# Designing a minibinder for a bacterial DinB-like protein

The starting design is an 88-residue minibinder against a bacterial DinB-like domain-containing protein.

Target: MTHPLVTQLHFARSEFMRCLEGISDKDARQRLLPMNCISWMIGHLAVQEQFYWIYLAQGKVVRPELYELTGYGRPPSTPPLADMWQAWQEIAAAADEYLETITNDQLMRHLTQGETKSRETVGTMLLRATYHYWFHTGEAYAVRQQLGHVDLPEFVGNMETAVYQSGS

Starting design: MAKLTAQEVVELMPERIQDFADDYMDENPDASEDELAEASRDHFGDPDTEDGADFLRLLENVDDVELARRHFDSVVPYAYLFKRGEEV

In silico complex, binder last:
Amino acid sequence: MTHPLVTQLHFARSEFMRCLEGISDKDARQRLLPMNCISWMIGHLAVQEQFYWIYLAQGKVVRPELYELTGYGRPPSTPPLADMWQAWQEIAAAADEYLETITNDQLMRHLTQGETKSRETVGTMLLRATYHYWFHTGEAYAVRQQLGHVDLPEFVGNMETAVYQSGS
Amino acid sequence: MAKLTAQEVVELMPERIQDFADDYMDENPDASEDELAEASRDHFGDPDTEDGADFLRLLENVDDVELARRHFDSVVPYAYLFKRGEEV
């Protein structure tokens, strides 16, 4: 049974994807300087999830090239849109192997690697990842407006998969 | 005898990579990410250290040595960021 905070992350992922439906590779790779392009944003969100839920949580890395390609402060890139969605999908699947195991007790714990311990609890890191998706969803929407795209998807669309429910 | 994949070699190392990064950065508080990467390659490439001897032994039984080295290099930035409490 998926924890409600994980459901919120899943909803943020789905809304980010929906926000970008139909975008062309050409437009996704446009940099409106000094901003990064949309394909970079896809890879960047994926590499945060890889860092949190795959590397720190599981000791693994499934897309080793992604940090150098799309990490903050790394050399700028305009990677192919399809490759970034594929990396994103692979990472989301691998991340969910951990995320689907989350309980309330685990949310209050810290991730560790060796003797190093995360500054924030897993629950706070989950909130950060969710907010990170909404940040780039908004940024991507603004980029599309500046590129002249019209009839952009309604931001936050159908809430049916993320309806607040009491623990009845 | 089945060889290890490049990924499997690196998956045996994350705690050791982090432990080295922690020690190095405690002794070198102004170290850059690139400086840690160089120091990590030197340490894990040195057969006279326990870490280097073990890593080199794993590389003798891996299906793709160059890919394993690239995977290793890809992990070191995460160790840096984690020690600093920084985001990707």
């Amino acid at each position: 049974m998926t924890h409600p905070l994980v459901t919120q992350l899943h909803f943020a992922r789905s809304e980010f994807m929906r926000c970008l439906e139909g975008i062309s590779d050409k437009d996704a790779r446009q940099r409106l300087l000094p901003m990064n392009c949309i394909s970079w944003m896809i890879g960047h969100l994926a590499v945060q999830e890889q860092f949190y839920w795959i590397y720190l949580a599981q000791g693994k890395v499934v897309r080793p090239e992604l940090y150098e390609l799309t990490g903050y402060g790394r050399p700028p890139s305009t990677p192919p849109l399809a490759d970034m969605w594929q990396a994103w999908q692979e990472i989301a699947a691998a991340a969910d192997e951990y995320l689907e195991t989350i309980t309330n007790d685990q949310l209050m714990r810290h991730l560790t690697q060796g003797e190093t311990k995360s500054r924030e609890t897993v629950g706070t890191m989950l909130l950060r990842a969710t907010y990170h998706y909404w940040f780039h969803t908004g940024e991507a929407y603004a980029v599309r407006q500046q590129l002249g795209h019209v009839d952009l998807p309604e931001f936050v669309g159908n809430m049916e998969t993320a309806v607040y429910q009491s623990g009845s | 005898m089945a060889k290890l994949t490049a990924q499997e070699v690196v998956e045996l190392m994350p705690e050791r990579i982090q432990d080295f990064a922690d020690d190095y950065m405690d002794e070198n508080p102004d170290a850059s990410e690139d400086e840690l990467a160089e120091a990590s390659r030197d340490h894990f490439g040195d057969p006279d250290t326990e870490d280097g001897a073990d890593f080199l032994r794993l590389l003798e039984n891996v299906d793709d040595v160059e890919l394993a080295r690239r995977h290793f290099d890809s992990v070191v930035p995460y160790a840096y960021l984690f020690k600093r409490g920084e985001e990707v």

On binder helix 4, Tyr78 and Phe82 meet a largely nonpolar target patch around Phe51 and Tyr55. Helix 1 runs past the target loops carrying Gly59 and Gln113. Binder Glu33 forms a salt bridge with target Arg74, and the terminal Val88 lies against target Val47, Phe51 and Tyr67.

All structures and outcomes here are computed rather than measured. Substitutions always refer to the binder, and each candidate is built from and compared with the current lead, initially the starting design.

## Candidate 1

Does predicted binding rise after D34E/Y78V/F82L/V88E?

Prediction: No, it falls sharply, and no reliable complex emerges. The aromatic rings at binder positions 78 and 82 give way to smaller side chains, while Val88 becomes charged in nonpolar surroundings. Any of these could undermine the interface.

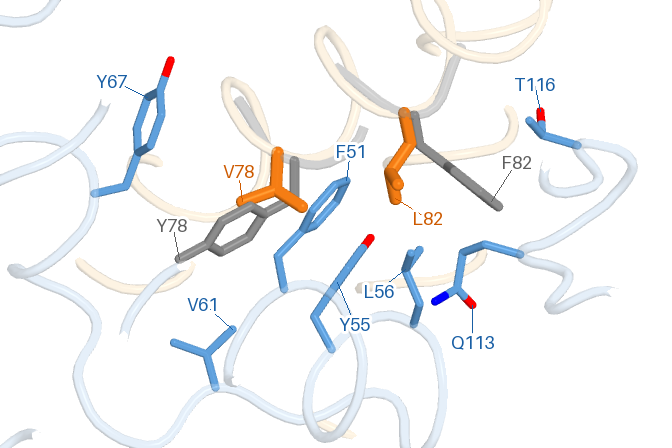
F82L and Y78V laid onto the earlier pose near target Phe51 and Tyr55, with old side chains gray, new ones orange and target residues blue. Here and below, any dashes link polar atoms that lie close in one sampled model; a bond that most other predictions lack is treated as absent in the text.

## Candidate 2

Would E11R/D19E/F82P/E87R likely compromise the binder's hold?

Prediction: Yes, severely, leaving its placement uncertain. Proline removes the Phe82 ring and may distort helix 4. Charge also reverses at binder Glu11, beside target Lys60, and at Glu87, which hydrogen-bonds to target Tyr52 in the lead.

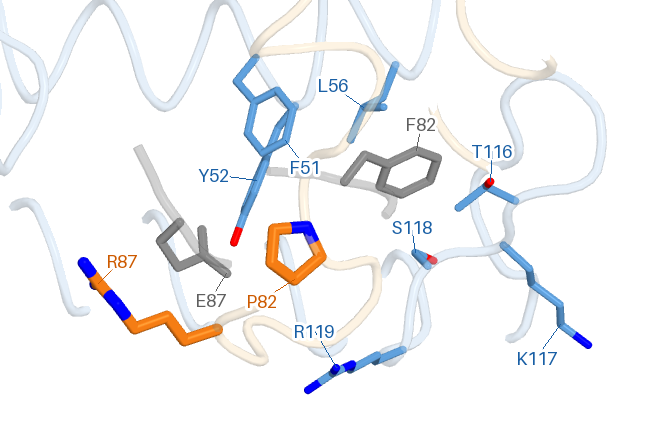
F82P and E87R laid onto the earlier pose near target Phe51, Tyr52 and Leu56.

## Candidate 3

May I ask whether E15N/Q18F/D34E/R84Y is bad news for binding?

Prediction: Yes, very bad news in the model, which finds no convincing arrangement. In the lead, binder Glu15 and Gln18 touch the target loop from Gln113 to Thr116, while Asp34 and Arg84 make no lasting contact. Phenylalanine may suit that polar loop poorly.

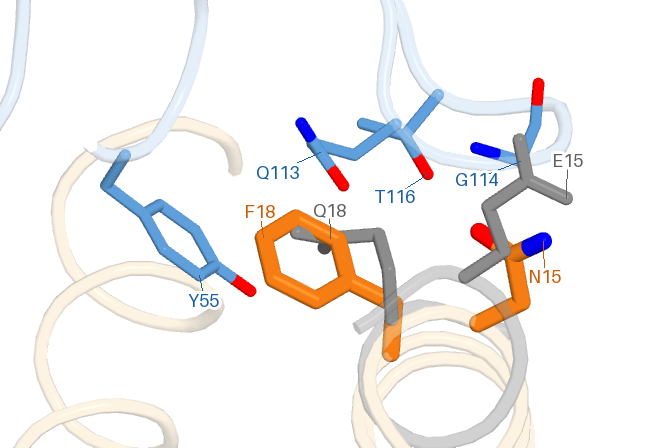
Q18F and E15N with target Tyr55, Gln113, Gly114 and Thr116.

## Candidate 4

If D22S/H71W/S74Y/Y78V were built, would it beat the current lead?

Prediction: Probably not; it falls far short and has no dependable binding position. Binder His71 and Ser74 both adjoin target Pro64, where bulkier rings may crowd. Valine also lacks the reach of binder Tyr78 and its ability to hydrogen-bond with target Gln50.

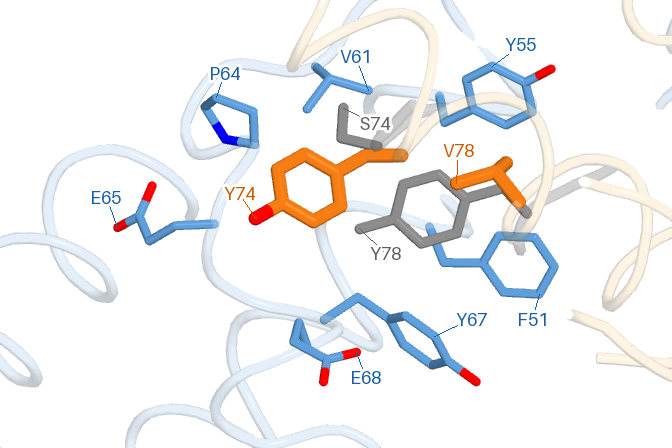
Y78V and S74Y laid onto the earlier pose near target Tyr55, Pro64 and Tyr67.

## Candidate 5

Is it true, as my colleague thinks, that D22E/D34S/F82H/E87I binds more poorly than the current lead?

Prediction: Yes, far more poorly as modelled, with no trustworthy docking. Histidine is smaller and more polar than binder Phe82, which contacts target Phe51 and Leu56. Isoleucine cannot reproduce Glu87's hydrogen bond to target Tyr52 either.

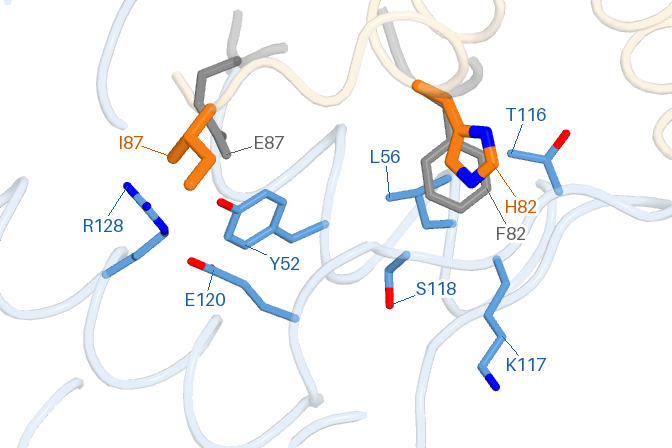
F82H and E87I laid onto the earlier pose near target Tyr52, Leu56 and Thr116.

## Candidate 6

Is the effect of P14F/A53P/L81A on predicted affinity enhancing, neutral or detrimental?

Prediction: Strongly detrimental. Binder Pro14 touches only target Gly59, whereas Phe14 also reaches Tyr55, Lys60 and Gln113. However, Ala81 gives up leucine's contact with target Tyr67, and binder Glu33 loses its hydrogen bond there. Pro53 makes no steady target contact but could disrupt helix 3.

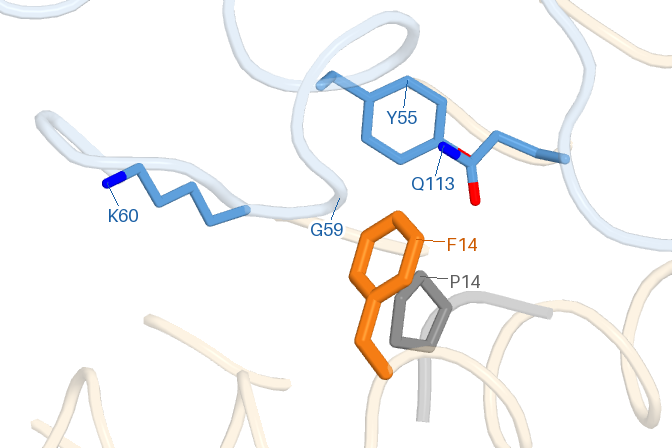
P14F with target Tyr55, Gly59, Lys60 and Gln113.

## Candidate 7

Does predicted binding rise after P14F/P77V/Y78F?

Prediction: Yes, it rises greatly, and this becomes the current lead. Binder Phe14 again spreads over target Tyr55, Gly59, Lys60 and Gln113. Val77 keeps proline's contact with target Tyr67 and may make helix 4 more regular. Phe78 gives up the hydrogen bond to target Gln50 and the Tyr67 contact, but reaches Val47 while staying against Phe51, Tyr55 and Val61. Better nonpolar packing is a plausible explanation, though no single substitution can take the credit.

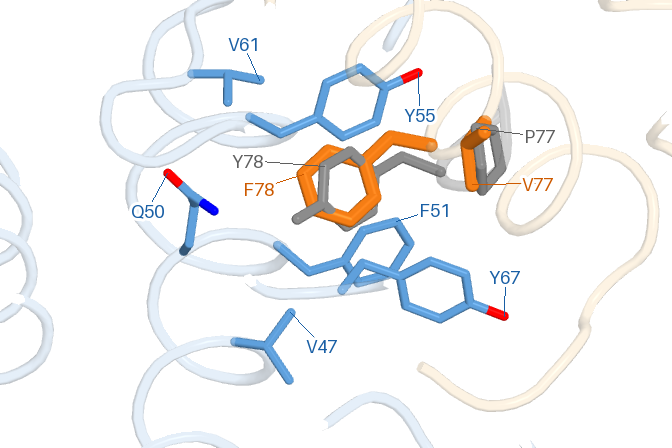
Y78F and P77V with target Val47, Phe51, Tyr55 and Tyr67.

## Candidate 8

Would Q7R/F14M/R70E/L81Q likely compromise the binder's hold?

Prediction: Yes, badly, and the model cannot place it with confidence. Flexible methionine replaces the flat Phe14 ring that covers target Tyr55 and Gly59. Binder positions 7, 70 and 81, next to target Val62, Pro64 and Tyr67 respectively, also change charge or polarity, so the cause is unresolved.

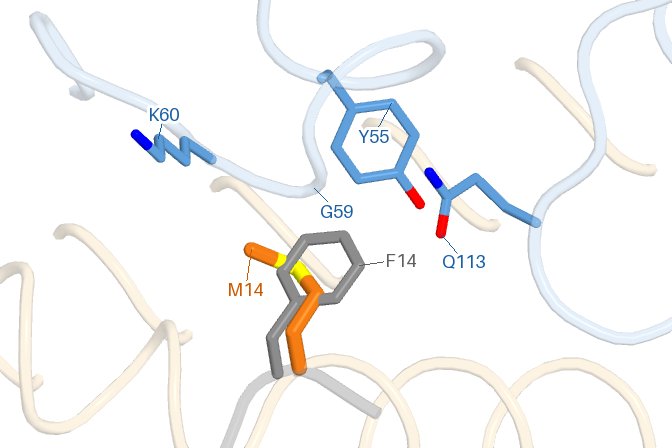
F14M with target Tyr55, Gly59, Lys60 and Gln113.

## Candidate 9

Might I ask whether F14Y/V75L/K83L is bad news for binding?

Prediction: Yes, a large computed setback. Binder Tyr14 adds hydrogen bonds to target Gln113 and the Tyr55 backbone, but loses Lys60. Leu75 and Leu83 turn glancing contacts into closer ones, with target Tyr55 and Val61 and with Thr116 respectively. These mostly richer contacts do not explain the decline.

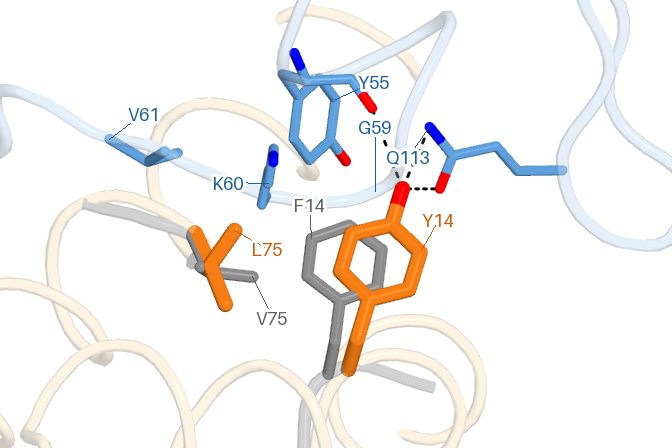
F14Y and V75L with target Tyr55, Val61 and Gln113.

## Candidate 10

If Q18N/E33K/R70H/L81K were built, would it beat the current lead?

Prediction: Probably not; it is expected to fall short. Binder Lys33 trades the salt bridge with target Arg74 for one with Glu68, leaving positive charges close together, which may be costly. The shorter Asn18 keeps its hydrogen bond to target Tyr55 but loses Gln113. His70 still meets target Pro64, and Lys81 gains a hydrogen bond to Tyr67.

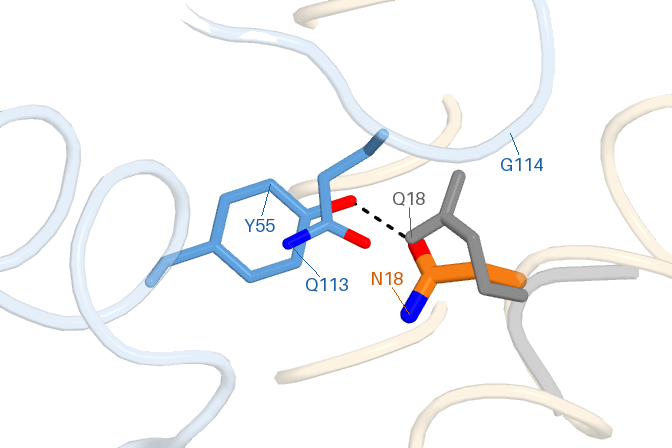
Q18N with target Tyr55, Gln113 and Gly114.

## Candidate 11

Is my colleague correct that F14L/R70K/F78Y/L81M binds more poorly than the current lead?

Prediction: Yes, by a wide computed margin. Binder Leu14 retains only target Gly59 from the ring's broad footprint. Tyr78 regains the hydrogen bond to target Gln50 but loses Val47, and binder Glu33's salt bridge disappears. Lys70 and Met81 keep their predecessors' contacts, making lost coverage at position 14 a likely contributor.

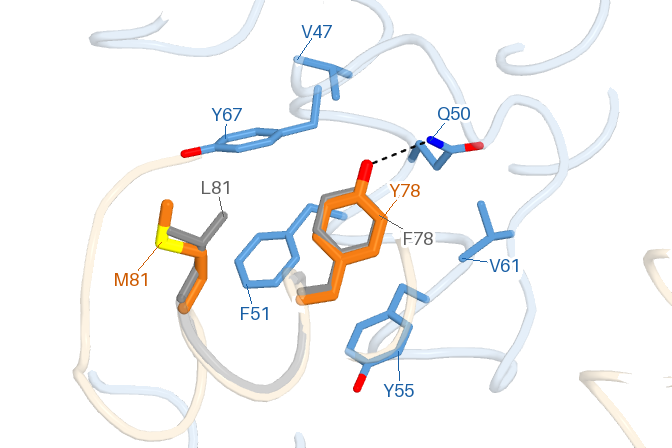
F78Y and L81M with target Val47, Gln50, Tyr55 and Tyr67.

## Candidate 12

How would you classify E11R/F78Y/L81A/F82P for predicted affinity: enhancing, neutral or detrimental?

Prediction: Highly detrimental, with no credible complex. As in candidate 2, proline replaces the extensively engaged binder Phe82, and arginine brings positive charge toward target Lys60. Since these substitutions appear together both times, their effects cannot be separated.

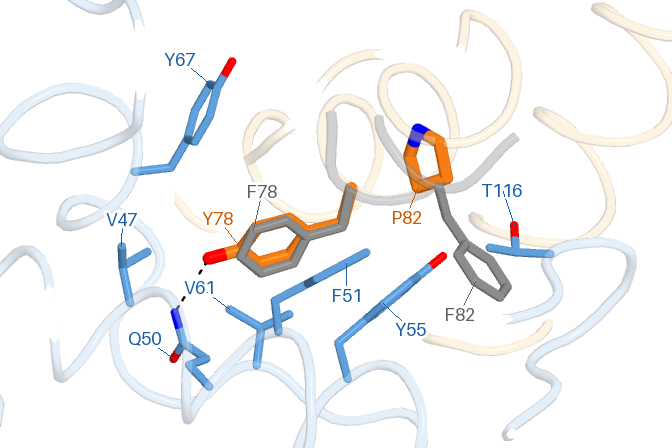
F82P and F78Y with target Phe51, Tyr55 and Thr116.

## Candidate 13

Does predicted binding rise after F14H/E33D/V88F?

Prediction: No, it drops steeply. Binder His14 gains hydrogen bonds to target Gln113 and the Gly59 backbone but loses Lys60. The shorter Asp33 only grazes target Arg74. Phe88 reaches target Gln48, Tyr52 and His132, yet gives up Tyr67 and the backbone hydrogen bond to Tyr72. The new contacts apparently fail to repay the losses.

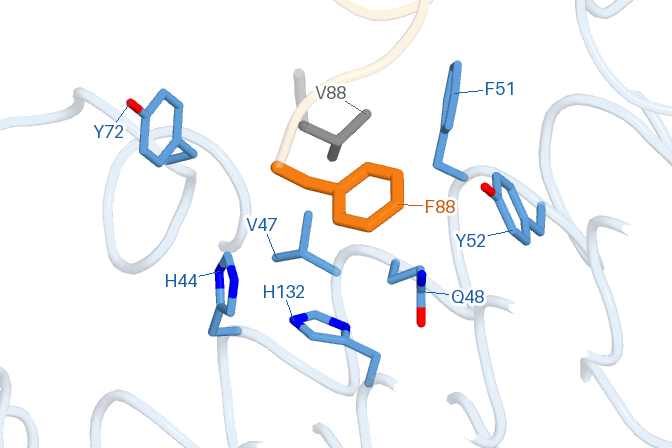
V88F with target Val47, Phe51, Tyr52, Tyr72 and His132.

## Candidate 14

Would R70G/L81R/F82M/V88I likely compromise the binder's hold?

Prediction: Yes, heavily, and no clear binding mode remains. Methionine keeps binder position 82 nonpolar but lacks the ring that lies against target Phe51 and Tyr55. Glycine at 70 removes the side chain touching target Pro64 and may loosen helix 4.

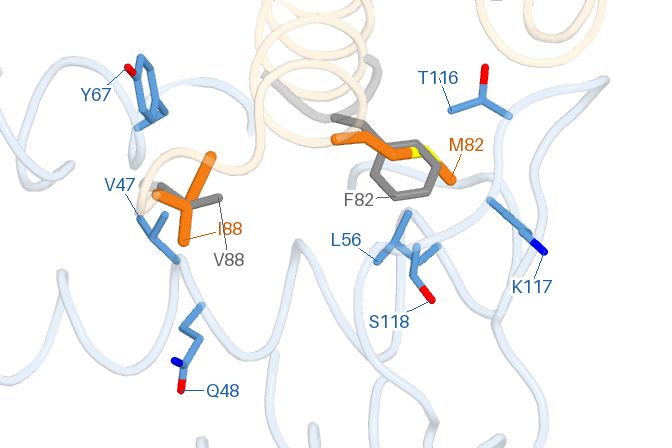
F82M and V88I with target Val47, Leu56, Tyr67 and Thr116.

## Candidate 15

Could you tell me whether F78V/L81I/E87M is bad news for binding?

Prediction: Yes, seriously so, and the modelled placement is unreliable. Valine probably cannot span target Val47, Phe51, Tyr55 and Val61 as binder Phe78 does. The substitutions at 81 and 87, beside target Tyr67 and Tyr72, may also contribute.

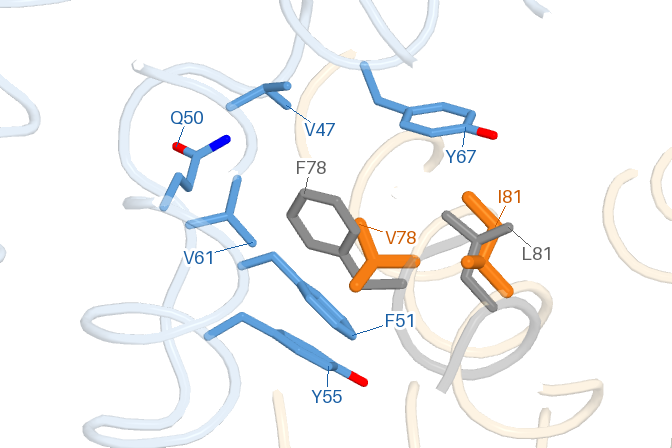
F78V and L81I with target Phe51, Tyr55, Val61 and Tyr67.

## Candidate 16

If L81A/F82E/K83R were built, would it beat the current lead?

Prediction: Probably not; it trails far behind. Binder Glu82 keeps only target Phe51, abandoning Tyr55, Leu56, Gln113 and the stretch from Thr116 to Ser118. A charge seems a poor replacement for the ring here. Ala81 and Arg83 merely brush target Tyr67 and Arg119.

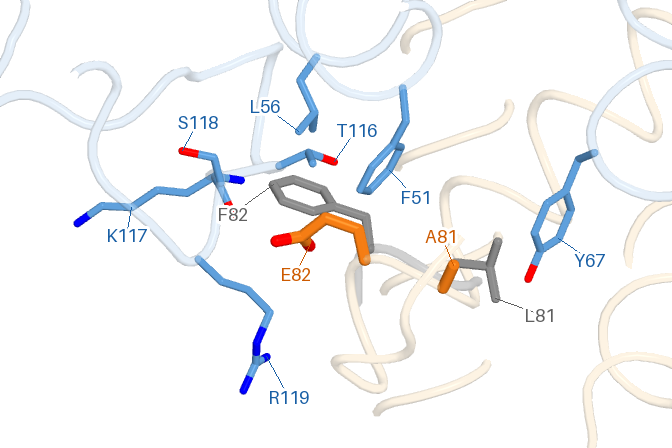
F82E and L81A with target Phe51, Leu56 and Tyr67.

## Candidate 17

Is it true, as my colleague suspects, that V10S/P47E/S74A/L81A binds more poorly than the current lead?

Prediction: No, it is expected to bind more strongly and becomes the current lead. Binder Ala74 keeps serine's contact with target Pro64, and alanine favors a helix. Ala81 nearly lets go of target Tyr67, which binder Phe78 now reaches. Positions 10 and 47 make no steady target contact before or after, so the contacts explain little of the gain.

Both P14F and L81A have now appeared in improved designs, which points to A53P as the likely problem in candidate 6.

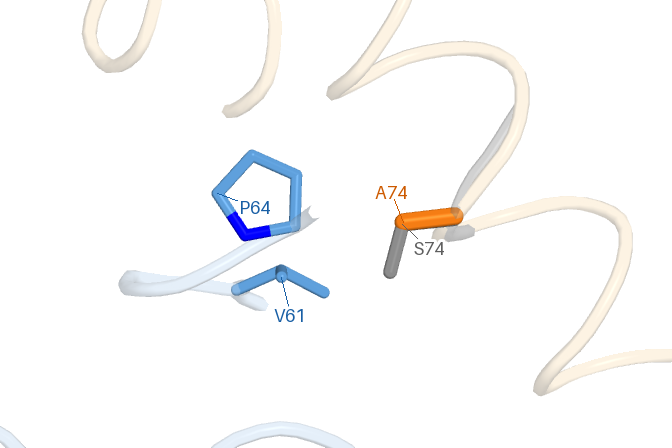
S74A with target Val61 and Pro64.

## Candidate 18

Is the effect of F14W/E33W/H71L/F82H on predicted affinity enhancing, neutral or detrimental?

Prediction: Markedly detrimental. Binder Trp14 adds contact with target Val61 and a hydrogen bond to Gln113, but Trp33 forfeits the Arg74 salt bridge. Leu71 loses histidine's hydrogen bond to the target Val61 backbone. His82 bonds to the target Thr116 backbone while losing Tyr55 and Gln113. Together these losses plausibly outweigh the gains.

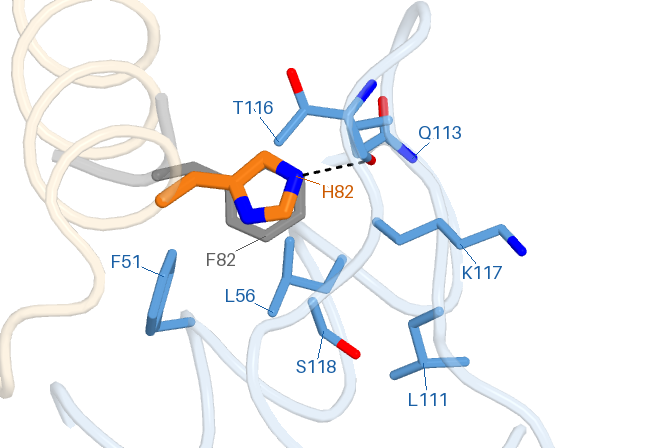
F82H with target Phe51, Leu56, Gln113 and Thr116.

## What this target wants from a binder

The best design is candidate 17, which carries P14F/P77V/Y78F plus V10S/P47E/S74A/L81A. It has a confidently modelled interface and is predicted to bind far better than the starting design.

Final design: MAKLTAQEVSELMFERIQDFADDYMDENPDASEDELAEASRDHFGDEDTEDGADFLRLLENVDDVELARRHFDAVVVFAYAFKRGEEV

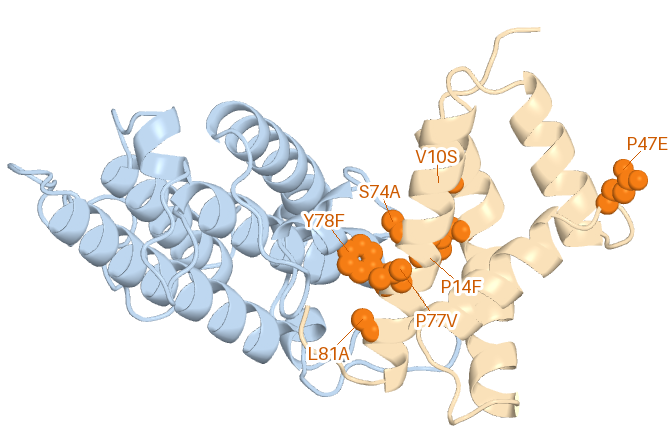
The whole final complex, with the target pale blue, the binder pale orange and side chains that differ from the start as orange spheres.

The predictions favor phenylalanines at binder positions 14, 78 and 82, gathered around target Tyr55. Phe14 covers target Gly59 and Lys60, Phe78 spans Phe51, Val61 and Tyr67, and Phe82 links Leu56 to the loop around Thr116. Modest nonpolar side chains suit the surroundings: binder Ala74 by target Pro64, Val77 by Tyr67, and Val88 by Val47 and Phe51. Alanine suffices at 81.

The favored design also keeps polar links from binder Glu33 to target Arg74, Gln18 to Tyr55, His71 to the Val61 backbone, and the Val88 backbone to Tyr72.

Because substitutions always come in groups, individual preferences remain inferences. The predictions argue against replacing Phe14 or Phe82, shrinking position 78, losing the acidic reach of Glu33, or adding proline within helices. They also discourage trading this nonpolar fit for extra hydrogen bonds, which repeatedly appear in candidates predicted to bind worse.